# A minibinder against a Pseudomonas DUF4123 protein

Our target was a DUF4123 domain-containing protein from Pseudomonas. Every structure and effect here is a model's prediction, plausible but unverified by experiment.

The target: MNFFSRIAALFDRAPKEQIAGYSLSELQSIFTKPLPHTTPALPLPLRAVSLEDTGVPAYYWTLLIDGSDRDSFQALIESSFTLVHERSFNELPVRQYENAQNNQRLICFISSREFNAVTVRLVTNSTDFLEAIQHQRFAVPPPWIAFEGYNPAWWGTQLQGAQGYYNDQYFLPFFTGLSEAEKRAYYARYTATQEWAASLALIGDE

The starting design: MTMAERLYAALAARIRAETGRDIESLDLSDPADRAQMMGVIQYVLADEARKDSKYLGYTAQQVLEAISQ

Computed backbone of the complex, before any changes:
């Protein structure tokens, strides 16, 4: 049987996929307030996904952040939300939060299993929280942290496999939004070699 | 197009772009080919889920396991 037939067979089964350890029916029961009309002028994160076509009035977003920023990210959650439930998913906690004053909900799953960094998966109907995350501009750890020993001369826009996924999903959306002064601070924060800084300086020039 | 047709077409296109190979030529018992395929599945599935959130019902690992049989 070829790869297409095997993929087709997968989709013929009733899916039991969980988003951060929650089924779609559970998410429908948690997120009940309709999202406001099509989001006016609010710039959603580049990789955010609306779940409305599944009956869940919420957004799904995955972030990659520096482990040293985990406490700051947690403080951002707690500035607007109160923990109301916790369950286990893949042997790690998934936490459900609410802001009862405005009927906003957040589900958040944090793991440290990819790219020598912290992955955050979240489901929320709070566009204010999504905007707060964007304004904080949590740094995405650079390629030399995500892929120790990778040759900077090989880093480019047509990366393969995991490097391509990291680059397009996380790094480029973050890095291309930095000013030159912010790029210099980023290089200093992460101890960029001359070779890596030169390689990254080509992004956006071509 | 069905979800399966869209996903397969996107996987095949990305494998061709990254390797120059036909997707069906990858040998998933070879660790290098398997790693290549997993990275492409992660990328394509995330990209397709931005266009149609029904893809969030499936993981990259599920897809890799299905085609590895």
């Amino acid at each position: 049987m070829n790869f297409f037939s095997r993929i087709a067979a997968l989709f013929d089964r009733a899916p039991k996929e969980q988003i951060a350890g929650y089924s779609l029916s559970e998410l429908q029961s948690i997120f009940t307030k309709p999202l406001p009309h099509t989001t006016p002028a609010l710039p959603l994160p580049l990789r955010a996904v609306s779940l409305e076509d599944t009956g869940v009035p919420a957004y799904y977003w995955t972030l990659l952040i520096d482990g040293s920023d985990r406490d700051s990210f947690q403080a951002l959650i707690e500035s607007s939300f109160t923990l109301v439930h916790e369950r286990s998913f893949n042997e790690l906690p998934v936490r459900q939060y609410e802001n009862a004053q405005n009927n906003q909900r957040l589900i958040c799953f944090i793991s440290s299993r990819e790219f020598n960094a912290v992955t955050v998966r979240l489901v929320t109907n709070s566009t204010d929280f999504l905007e707060a995350i964007q304004h904080q501009r949590f740094a995405v750890p650079p390629p030399w942290i995500a892929f120790e020993g990778y040759n900077p001369a090989w880093w480019g826009t047509q990366l393969q496999g995991a490097q391509g996924y990291y680059n397009d999903q996380y790094f480029l959306p973050f890095f291309t939004g930095l000013s030159e002064a912010e790029k210099r601070a980023y290089y200093a924060r992460y101890t960029a070699t001359q070779e890596w800084a030169a390689s990254l300086a080509l992004i956006g020039d071509e | 197009m069905t979800m399966a047709e869209r996903l397969y077409a996107a996987l095949a296109a990305r494998i061709r772009a990254e390797t120059g190979r036909d997707i069906e030529s990858l040998d998933l018992s070879d660790p290098a080919d398997r790693a290549q395929m997993m990275g492409v599945i992660q990328y394509v599935l995330a990209d397709e889920a931005r266009k149609d959130s029904k893809y969030l019902g499936y993981t990259a690992q599920q897809v890799l396991e299905a085609i590895s049989q």

The binder had 69 residues and four helices. Its first and last helices, with nearby loops, gathered around the target's hydrophobic F3, F4, I7, L10 and F11. Helix 2 lay against the target's Y165 and D168, while helix 3 reached its I19, L51 and Y60. A script chose the mutations, making each candidate from the best design so far, the parent.

## Helix 3 and its approach

The first candidate was G57→R, in binder helix 3, where glycine only grazed the target's P15 and E17. The mutant should bind far more avidly than the parent, and it became the new parent. Arginine packed against P15, so its long side chain probably supplied missing contact, and it may also have steadied the helix.

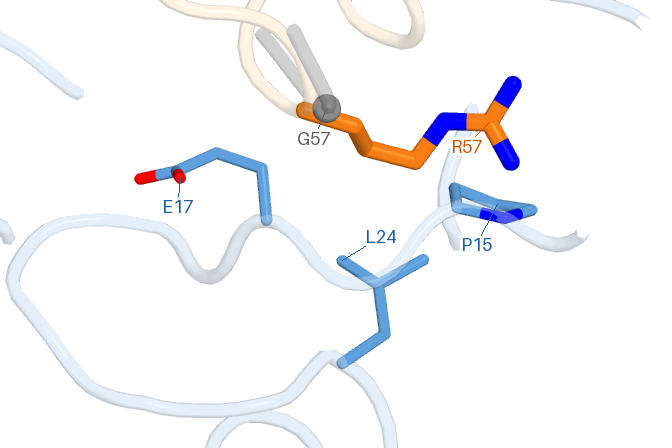
G57→R near the target's P15, E17 and L24, with the old side chain gray, the new one orange and target residues blue. Each close-up shows one of several predicted models, with close polar atoms joined by dashes; some don't hold up in repeat predictions, and the text doesn't count them.

Next came A49→I, in helix 2, where alanine brushed the target's V49. We can flag this one as probably looser than the parent. Isoleucine did pack on V49, but the binder's L56 lost its contact there. Perhaps the branched side chain crowded its surroundings.

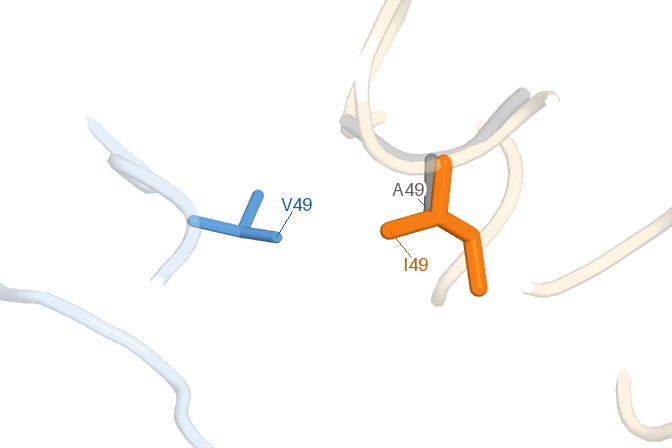
A49→I beside the target's V49.

L56→H changed a helix 3 leucine that rested on the target's I19, V49 and Y60. When it was modeled, the complex was greatly destabilized. No reliable pose emerged, and a polar ring was presumably a poor match for this hydrophobic patch.

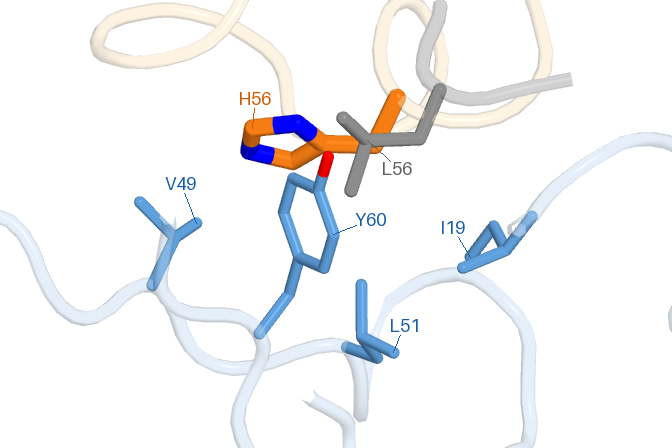
L56→H among the target's I19, V49, L51 and Y60.

## The polar contacts of helices 1 and 2

In helix 1, E18 packed on the target's Q160 and hydrogen-bonded to it and to the backbone of G161. With E18→R, the binder was predicted to grip far more loosely than the parent. Arginine kept the Q160 contacts and reached Q158, but lost the G161 bond. A likely explanation is that glutamate can accept a hydrogen bond from a backbone NH, which arginine's side chain cannot.

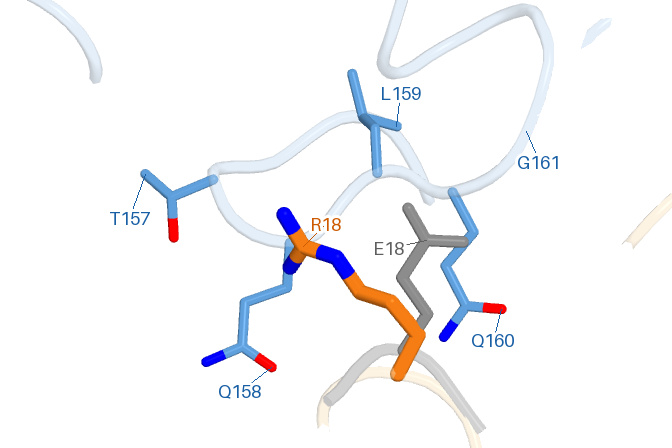
E18→R beside the target's Q158, Q160 and G161.

R50→K replaced a helix 2 arginine that formed a salt bridge with the target's D168 and a hydrogen bond with Q169, while pressing against the like-charged R47. This mutant should bind about as well as the parent, which stayed in place. Lysine made no lasting target contact, so relief from repulsion may have offset the lost bonds.

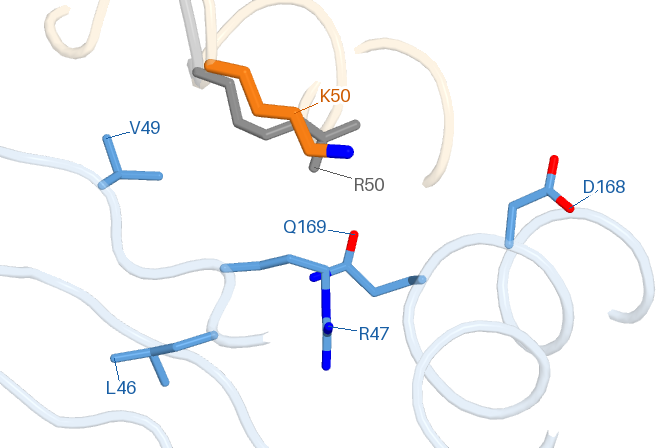
R50→K near the target's R47, D168 and Q169.

## The N-terminal patch and the Y165 face

The next candidate paired Y8→L with Q42→L. In helix 1, Y8 covered the target's F3, F4 and I7; in helix 2, Q42 hydrogen-bonded to the target's E114 and packed on Y165. The pair came out as probably far looser than the parent. L8 no longer reached F3, L42 lost the hydrogen bond, and the binder's E24 let go of N2 and the F3 backbone. Either mutation could have been responsible.

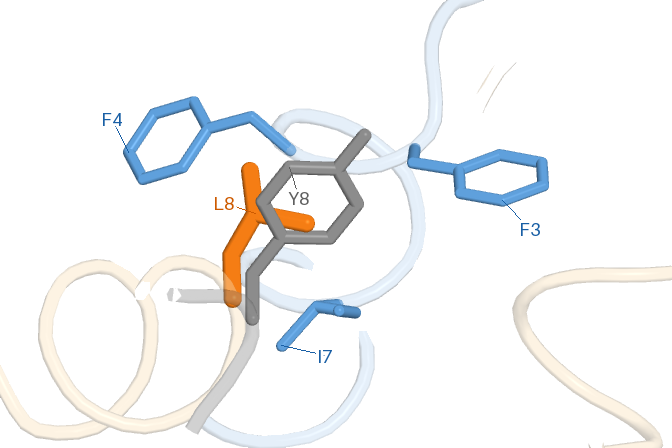
Y8→L against the target's F3, F4 and I7.

Q42→W replaced that same glutamine, together with S53→K, at a helix 3 serine touching the target's L51. In the model, the complex was severely destabilized and had no trustworthy pose. Both side chains grew, so crowding was plausible, though we could not assign it to either.

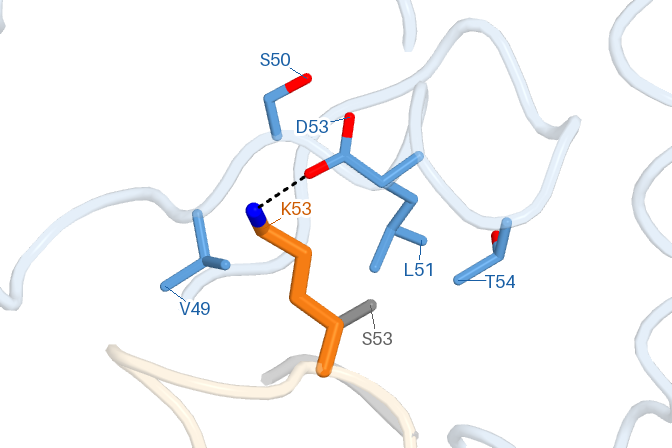
S53→K near the target's S50, L51 and D53.

Then came A9→E with I67→L. The helix 1 alanine had no steady target contact, while I67, in helix 4, packed on the target's F3 and I7 and made a backbone hydrogen bond to R6. With both mutations, the binder was expected to grip more tightly, and both were carried forward. L67 kept the same partners and E9 found none, so the contacts did not explain the gain or show which mutation produced it.

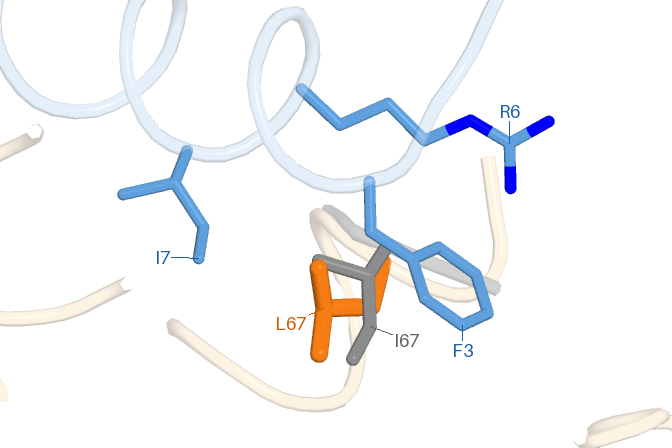
I67→L beside the target's F3, R6 and I7.

## Around helix 3

D52→E changed a loop aspartate near the target's like-charged D53, and came with R57→M, at the arginine that now touched the target's L24. The double mutant should bind far less avidly than the parent. The model could not place it with confidence. Glutamate may have brought the negative charges closer, or methionine may have been a poor substitute for arginine.

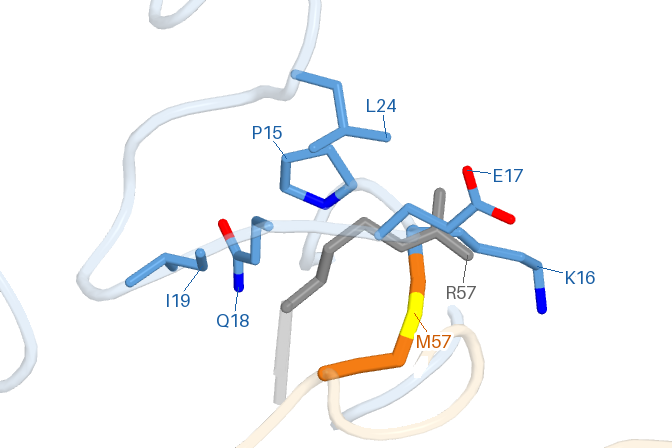
R57→M near the target's P15, Q18 and L24.

## Along helix 2

Q42→A, on its own, trimmed the side chain that met the target's E114 and Y165. The prediction was a far looser complex than the parent's. No dependable pose remained, which suggested that the glutamine helped anchor this face.

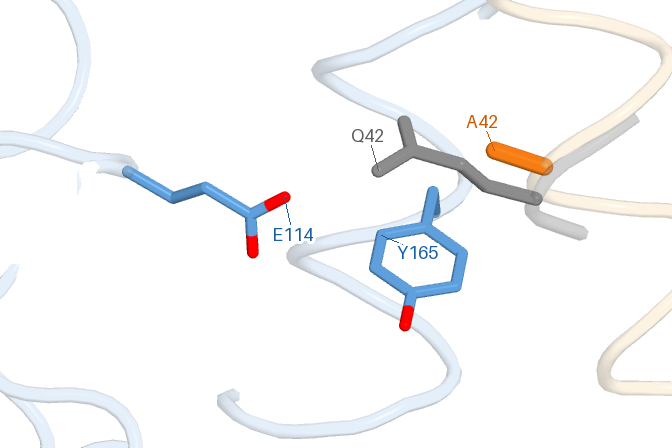
Q42→A beside the target's E114 and Y165.

Q36→W altered a residue that only skimmed the target's Q160 and G161. When it was modeled, the complex was stabilized, and this candidate became the parent. Tryptophan still made only glancing contact. Elsewhere, the binder's R14 and E24 gained hydrogen bonds to the target backbone at L159 and F4, respectively, and its L26 reached F3, while its M37 left F3 and its A66 left L10. The benefit may therefore have come indirectly, from a shift in how the binder sat.

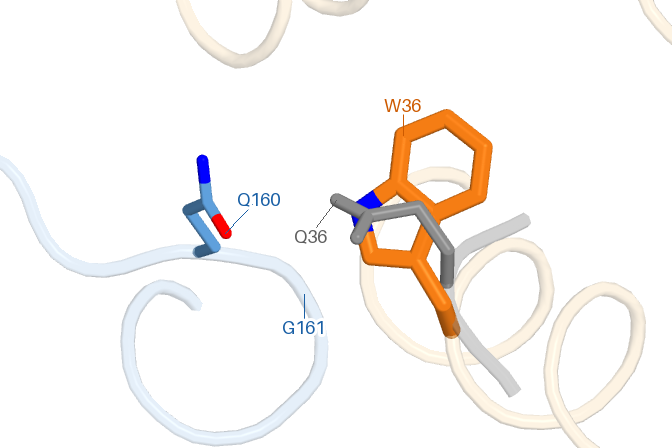
Q36→W near the target's Q160 and G161.

G39→T added a side chain where glycine lightly touched the target's G161, A162 and Y165. After this mutation, the binder was predicted to grip much more loosely than the parent. It had no convincing pose, perhaps because the helix passed too close to the target to admit threonine.

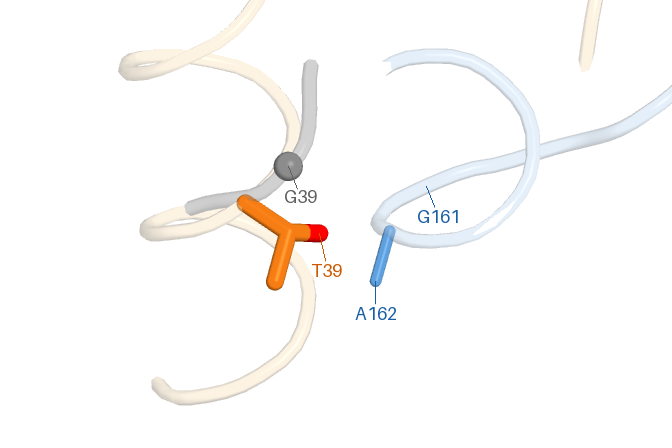
G39→T facing the target's G161 and A162.

Q42→V was combined with L67→Y, changing both the partner of the target's E114 and Y165 and the leucine on its F3 and I7. This mutant should bind much less avidly than the parent. Valine kept Y165 but lost the E114 bond, and tyrosine lost I7. The binder's L7, L11 and Q62 gained contacts, while its Y8, L26 and L28 lost some. The hydrophobic cluster seemed to have rearranged, though neither mutation could be singled out.

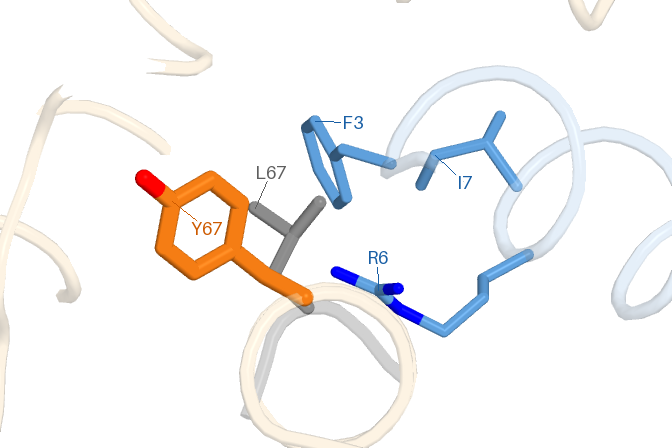
L67→Y beside the target's F3, R6 and I7.

Q42→Y put an aromatic ring in place of the glutamine touching the target's E114 and Y165. We can mark it as probably far looser than the parent. Tyrosine kept both interactions, yet the binder's R50, S53 and Q69 lost their bonds to the target's D168, S50 and R6, respectively. The hydrogen bond alone was apparently not enough, and the ring's bulk may have displaced the binder.

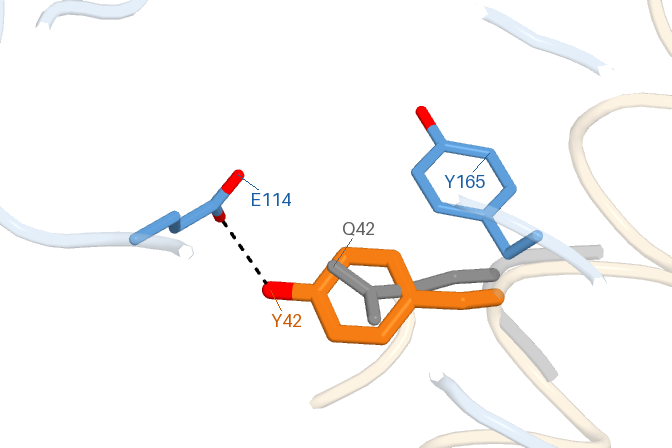
Q42→Y beside the target's E114 and Y165.

## The I19 and Y60 patch

L56→I swapped the leucine on the target's I19, V49 and Y60 for its isomer. The modeled complex was essentially unaffected, and the parent was kept. Isoleucine held I19 and Y60 but lost V49. Set beside the histidine result, this suggested that aliphatic character mattered more than the V49 contact.

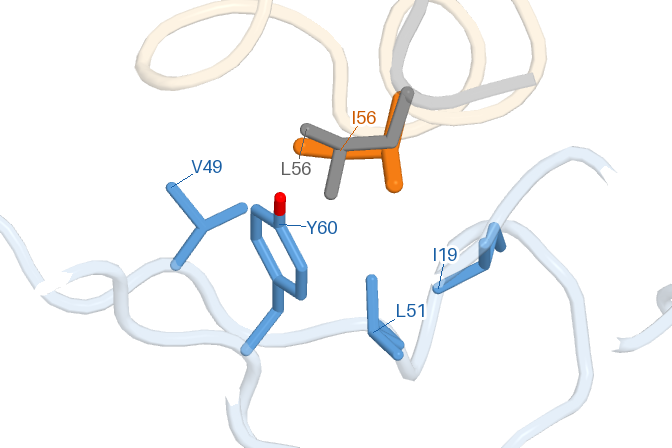
L56→I among the target's I19, V49, L51 and Y60.

## What the target asks of a binder

The best design carried A9→E, Q36→W, G57→R and I67→L. It was predicted to bind far better than the starting design, with a confidently modeled interface.

Its sequence: MTMAERLYEALAARIRAETGRDIESLDLSDPADRAWMMGVIQYVLADEARKDSKYLRYTAQQVLEALSQ

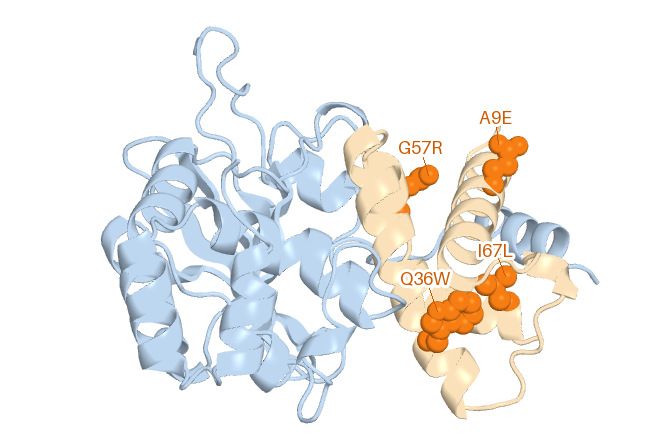
The final complex, with the target pale blue, the binder pale orange and side chains differing from the start as orange spheres.

The predictions favored hydrophobic cover for the target's N-terminal helix, supplied here by binder residues including A4, Y8, Y58 and L67, although these were not tested singly. Binder helix 3 did best with leucine or isoleucine at 56, against the target's I19 and Y60, and arginine at 57. Glutamate suited binder position 18, facing the target's G161 backbone. In helix 2, the model preferred tryptophan at 36, small residues at 39 and 49, and glutamine at 42, against the target's E114 and Y165; position 50 accepted arginine or lysine.

The predictions argued against histidine at 56, charge reversal at 18 and branched side chains at 39 or 49. They also argued for leaving Q42 alone: every candidate that replaced it fared far worse, even one that preserved its contacts.